How does a small protein grip a surface made mostly of greasy helices, with polar side chains and a loop mixed in? It has to cover the hydrocarbon while leaving polar groups a partner or access to water. The target here is an integrase from Photorhabdus, possibly just one domain of it, and the binder is a 93-residue minibinder. Every structure and every effect on binding described here is inferred by computation, not observed.

Target sequence: MKIYLGKYAITYSRNRYYLNIRQVWTHGPHKGKERLVNFAQYTTISELTNRILMLDVNRADIKTLQQLSDRVELIAKEFAGKLKGAM

Starting binder: SLSIEEQAQRSIAGNGLARLLIIVLARSKDPKHRKIARELALPYLRGEPLTSAQVKRAVSVKVSAAAIRSAFEGFPDSDEDIEREFEAILREA

This is the structural model for those sequences.
């Protein structure tokens, strides 16, 4: 399973969810190709989704709790749609 | 039973939203905000999803952008830490 969310990618292996940064090689024989650099892993979808929410807030200028709620709904629809497509 | 995409959507829009709302309100210096946080924390710890009315009440609370950002920068690292903080706000009464 591999799900892309902006500059991040989620992979699943050995009963773990891996949260990765999408990067492009700048040197060497793989130059110009995409790689995934793991920075976090979780055993439950609850922990993974919590981290996804924290990362999205760092990207968004959220000023009110209503805006927070609206942003969370958008993320939920996007992630659920991508998860369905990956299955 | 729920499909995996429905489980993920409920995890984000249900539990994820509940955690964020409760944390922002629980860390407020305004006791009215902390009272709302306690009212949401109790059903959360029982595994109960937030109702539309509870969400509407919570999102209508006026907080600063700084309070929201601070909650995300200091968000608990684990489910255990989240539950500990929620139990603490329940004891504050």

The binder's first helix lies along the target's helices, with I12 against target T49, L53, A76 and F79. Binder L21, V24, L25, V59 and V63 surround target L65, while the binder's fourth helix meets the target loop around K63. Each mutant carries two replacements in the binder and is compared with the baseline, the best design so far.

What happens with A to I at position 13 and F to W at position 75?

Result: The pair is predicted to be neutral. Binder A13 only grazes the target, whereas isoleucine rests against target E73 and A76. Tryptophan keeps the phenylalanine's contact with target M54 but loses N50, and binder F72 loses target L68. Gains and losses may cancel, and the baseline stays.

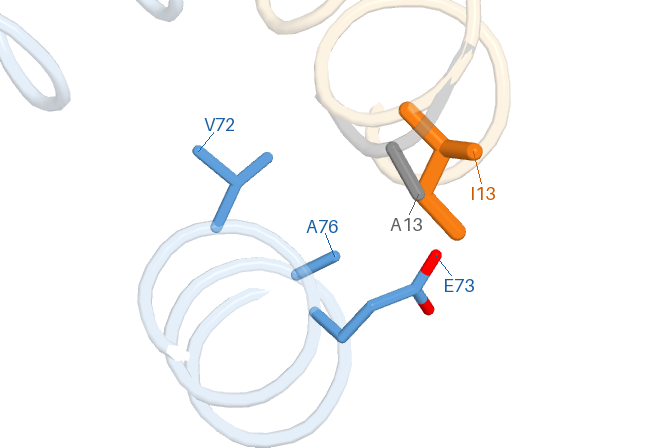
A to I at position 13 beside target V72, E73 and A76, with the old side chain gray, the new one orange and target residues blue. In every panel, a dashed line is a polar contact in that particular model; the text follows the consensus of the predictions, so the two can differ.

How about L to I at position 17 with L to F at position 21?

Result: This mutant is predicted to weaken binding greatly. In the baseline, binder L17 touches target S69 and V72, and binder L21 touches target L65. Both replacements stay hydrophobic but change shape. The mutant cannot be placed reliably on the target, so there are no new contacts to explain the loss.

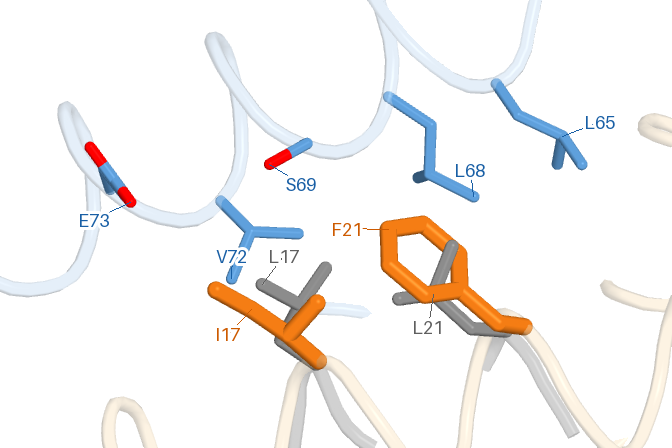
L to I at position 17 and L to F at position 21, near target L65, L68, S69, V72 and E73.

What follows from I to Q at position 12, again with L to F at position 21?

Result: The predicted effect is strongly negative, and the binding geometry is again uncertain. Glutamine puts an amide where isoleucine meets target L53, A76 and F79, poor partners for a polar group. Yet phenylalanine at 21 is common to this mutant and the previous one, so it is equally suspect.

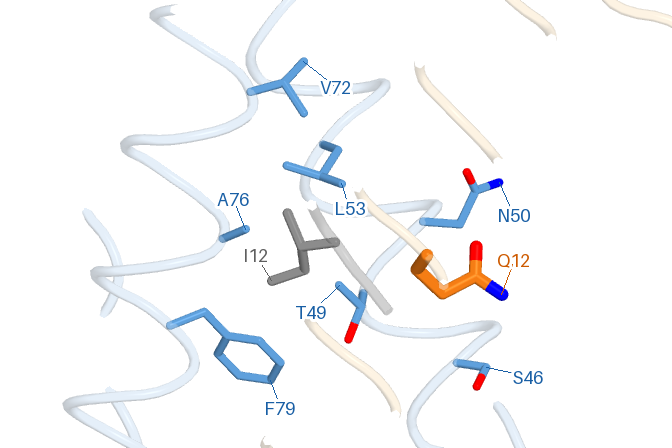
I to Q at position 12, near target T49, L53, A76 and F79.

What do L to K at position 17 and A to S at position 65 do?

Result: Predicted binding is essentially unchanged, and the baseline stays. Lysine keeps the leucine's contacts with target S69 and V72 and adds a salt bridge to target E73, plausibly because its hydrocarbon stem can stand in for leucine. Serine touches target K63 as alanine does, while binder A8 loses target F79. A new salt bridge need not bring a net gain.

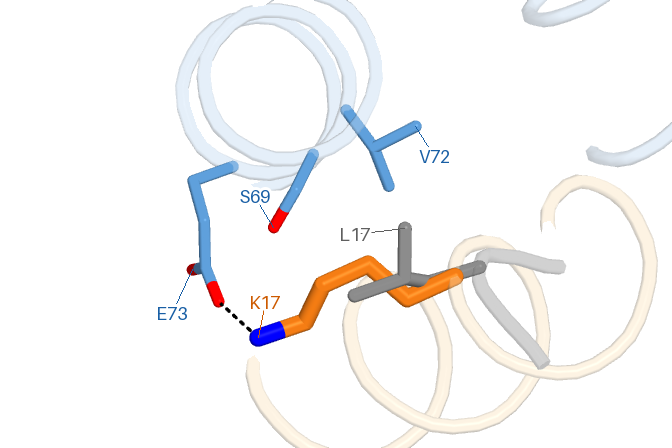
L to K at position 17, beside target S69, V72 and E73.

Now take A to Y at position 13 and V to Y at position 59. How do they fare?

Result: They come out far behind in the prediction, with no dependable model of the complex. Baseline V59 sits against target L65 and Q66, and A13 lies close to the target helix. Either site may lack room for a ring.

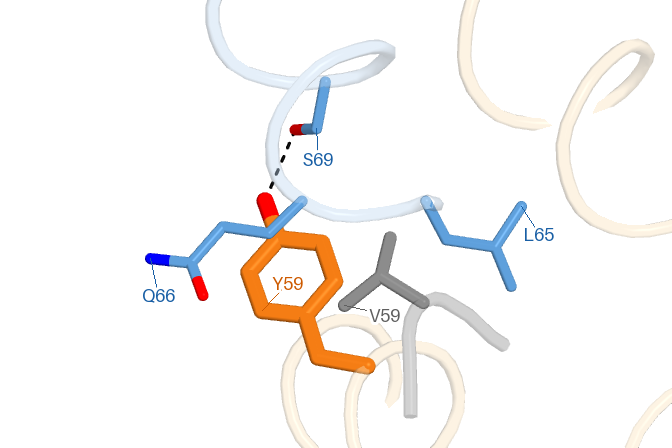
V to Y at position 59, near target L65, Q66 and S69.

What about I to M at position 12 and A to G at position 58?

Result: The pair is predicted to improve binding, and both replacements enter the baseline. Methionine keeps target T49, L53, A76 and F79 and also reaches I52 and I75. Its long, flexible side chain probably fits deeper into this hydrophobic groove. Position 58 only brushes target L65 before and after, and binder Q9 gains target A80. The contacts point to methionine, though it is not tested alone.

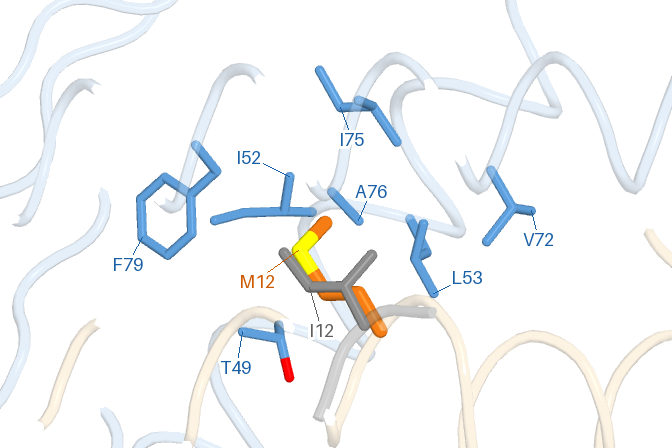
I to M at position 12, among target T49, I52, L53, I75, A76 and F79.

Where do I to E at position 4 and A to L at position 8 lead?

Result: They are predicted to be deleterious. Binder I4 covers target I45 and M87, but glutamate hardly reaches M87. Leucine trades alanine's contacts with target I45 and F79 for A80 and L83. Binder S11 loses its hydrogen bond to target T49, and binder D79 nears the like-charged target E47. Charge on a greasy patch and extra bulk may together displace the helix.

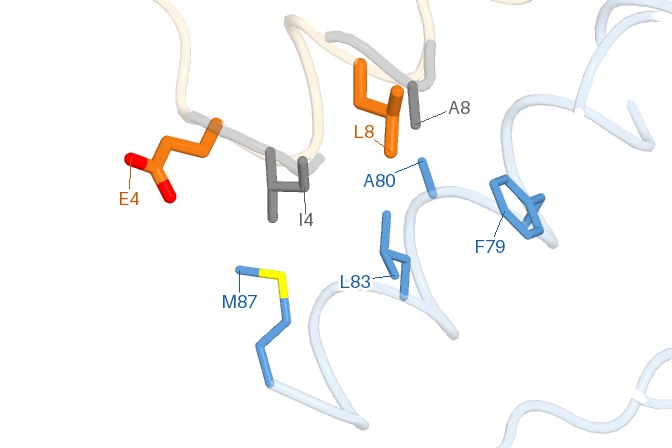
I to E at position 4 and A to L at position 8, with the old binder laid onto the new pose, near target F79, A80, L83 and M87.

What is the effect of R to Q at position 19 with L to H at position 20?

Result: Binding is predicted to weaken. In the current baseline, binder R19 hydrogen-bonds to target N50, which the shorter glutamine scarcely touches. Histidine meets target L53 in place of leucine's L68, and binder F72 loses target M54. Both the missing bond and a polar ring in hydrophobic surroundings could contribute.

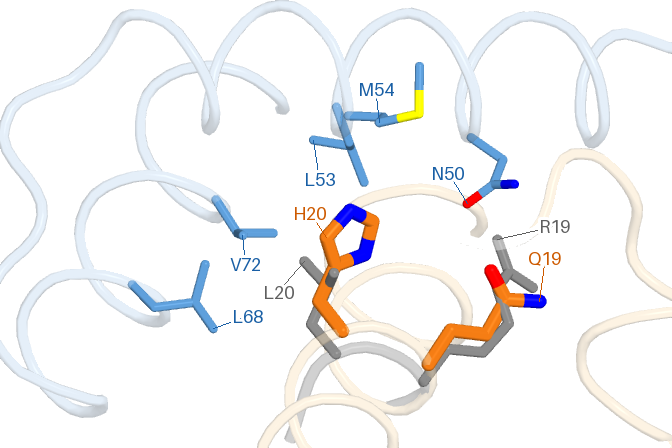
R to Q at position 19 and L to H at position 20, near target N50, L53, M54 and L68.

Suppose we make M to I at position 12 and V to L at position 59?

Result: A large loss of binding is predicted. Isoleucine gives up target I52 and L53, and leucine keeps target L65 but swaps Q66 for S69. Binder R19 moves from target N50 to S46, and binder L25 leaves target L65. The setback exceeds the earlier gain that came with methionine, suggesting that leucine at 59 also costs something.

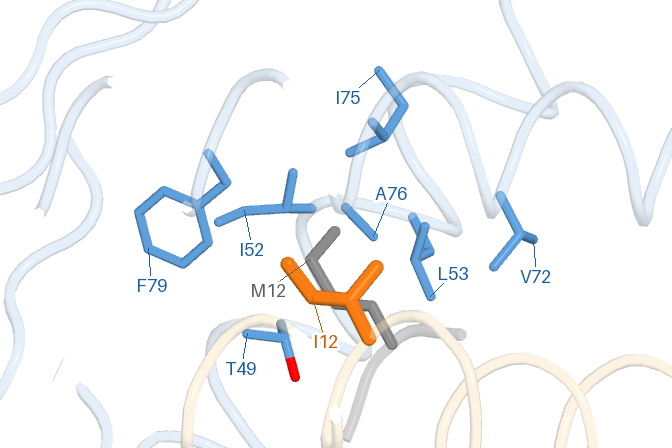
M to I at position 12, among target T49, I52, L53, I75, A76 and F79.

Do Q to K at position 9 and V to I at position 63 make a difference?

Result: The prediction is level with the baseline, which stays. Lysine lies against target A76 and A80 just as glutamine does, and isoleucine retains valine's contact with target L65. Binder I68 loses target I62, but both replacements appear to do the same job as before.

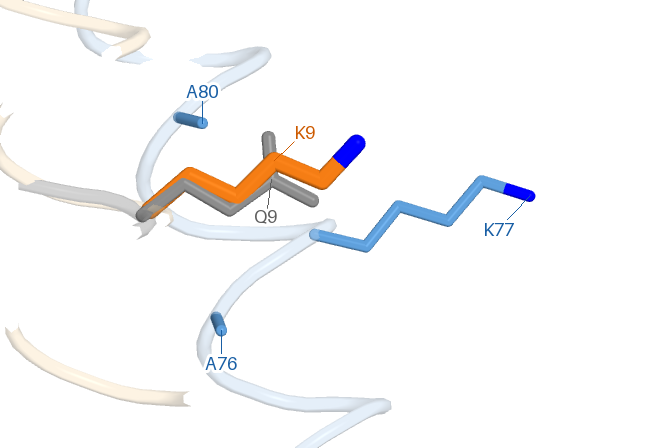
Q to K at position 9, near target A76, K77 and A80.

And L to E at position 21 with I to V at position 68?

Result: These are predicted to impair binding severely. Glutamate makes only glancing contact with target L65, which leucine covers. Valine keeps target I62 and K63 but loses T64 and L65. Both withdraw from the same target leucine, and a carboxylate beside it is probably costly to strip of water.

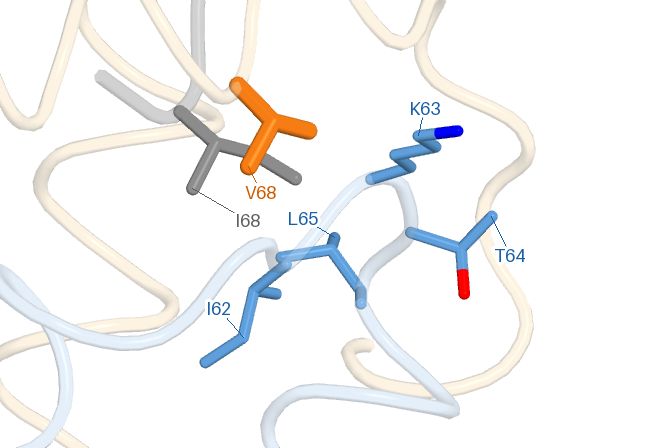
I to V at position 68, beside target I62, K63, T64 and L65.

What comes of I to L at position 4 and R to T at position 19?

Result: The mutant comes out behind in the prediction. Leucine keeps target I45 and M87 and adds L83, but threonine loses arginine's bond to target N50 and makes no lasting contact. Binder D79 again approaches target E47. The loss of reach at 19 seems the likelier cause.

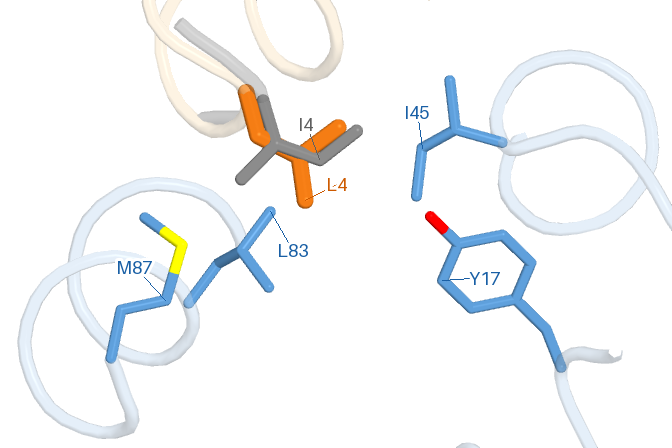
I to L at position 4, near target I45, L83 and M87.

How does the design respond to S to D at position 11 and I to T at position 68?

Result: The predicted effect is neutral, so neither is kept. Aspartate hydrogen-bonds to target S46 in place of serine's partner, T49. Threonine gives up nearly all of isoleucine's contact with target I62 through L65, and binder M12 and L25 lose target I52 and L65 respectively. The contacts do not explain this tolerance, but it shifts suspicion in the earlier mutant from valine at 68 to glutamate at 21.

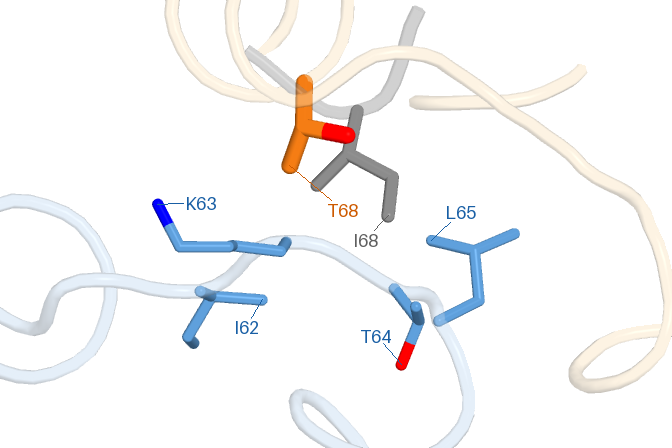
I to T at position 68, beside target I62, K63, T64 and L65.

What should we expect from V to H at position 59 and F to V at position 72?

Result: The predicted effect is negative. Histidine hydrogen-bonds to target Q66 and S69 but leaves L65. Valine keeps the phenylalanine's contacts with target M54 and V57 and exchanges L68 for N58, while binder R19 loses its bond to target N50. The new hydrogen bonds apparently do not repay these losses.

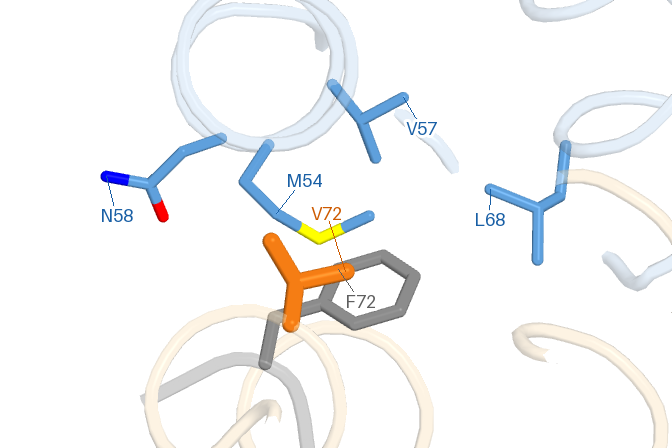
F to V at position 72, near target M54, V57, N58 and L68.

Consider A to Y at position 8 and F to Y at position 72. What happens?

Result: Together they are predicted to be highly deleterious. Tyrosine at 72 bonds to the backbone of target N58 but leaves M54 and L68. Tyrosine at 8 swaps target F79 for L83, binder I4 loses target I45 and M87, and binder D79 nears target E47. As with leucine, bulk at 8 may push the first helix out of place.

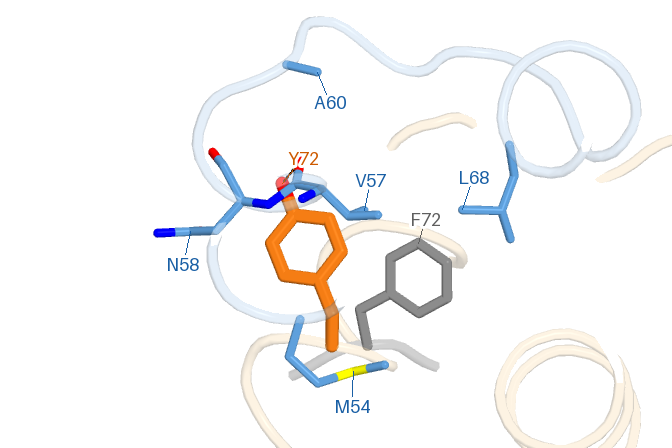
F to Y at position 72, near target M54, V57, N58, A60 and L68.

What about R to Q at position 19, this time with S to Y at position 64?

Result: The prediction falls far behind the baseline. Glutamine again loses the bond to target N50. Serine at 64 only skims target K63, tyrosine finds no stable partner, and binder I68 loses target I62. These modest changes do not fully explain so large a drop.

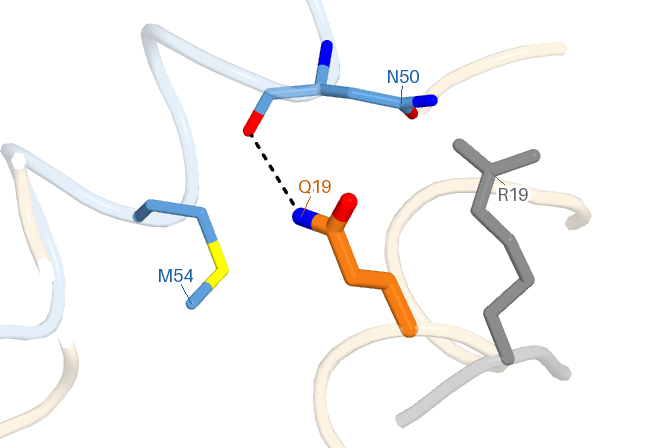
R to Q at position 19, near target N50 and M54.

What do A to V at position 65 and F to Q at position 72 bring?

Result: The pair is predicted to strengthen binding and becomes the baseline. Valine keeps alanine's contact with target K63. Glutamine gives up phenylalanine's contacts with target M54, V57 and L68 for hydrogen bonds to the backbone of V57 and A60. Binder R69 gains a salt bridge to target D61 and a bond to the backbone of I62, although binder V59 and I68 leave target L65. A flexible amide may suit this exposed backbone in a way that valine and tyrosine do not, but neither replacement is tested alone.

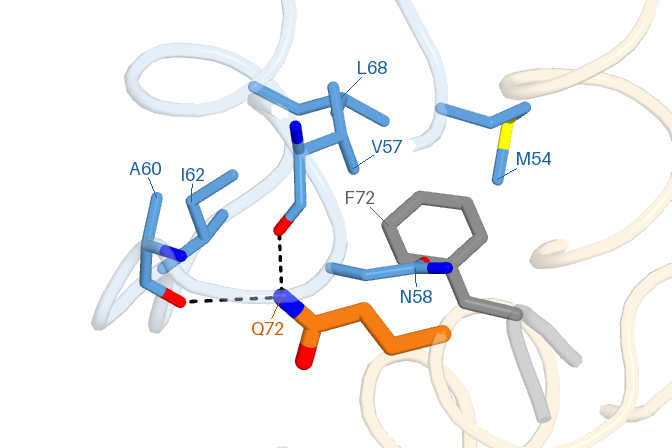
F to Q at position 72, near target M54, V57, N58, A60, I62 and L68.

This mutant is the best overall, carrying M12, G58, V65 and Q72. It has a confidently modelled interface and is predicted to bind far better than the starting design.

Final binder: SLSIEEQAQRSMAGNGLARLLIIVLARSKDPKHRKIARELALPYLRGEPLTSAQVKRGVSVKVSVAAIRSAQEGFPDSDEDIEREFEAILREA

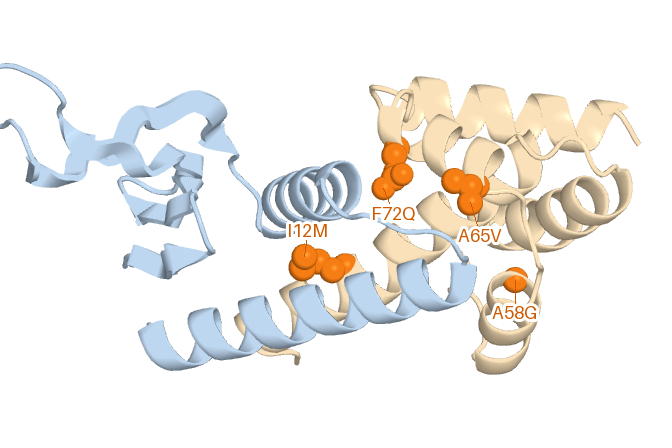
The final complex, with the target pale blue, the binder pale orange and the side chains that differ from the start as orange spheres.

So what does this target want? The predictions favor a long, flexible hydrophobic side chain at binder position 12, reaching target I52, L53, I75 and F79. They favor aliphatic residues at 4 and 20, a small one at 8, and leucine at 21, joining binder V24, L25 and V63 around target L65. The favored polar contacts are arginine at 19 for target N50, and glutamine at 72 with arginine at 69 for the target stretch from V57 to I62. Binder positions 9, 11, 17 and 68 appear more forgiving.

Since replacements come in pairs, the warnings are provisional. The predictions disfavor bulk at 8 and 59, a ring at 21, acidic or polar groups at 4, 12, 20 and 21, shorter side chains at 19, and any shift that brings binder D79 toward target E47.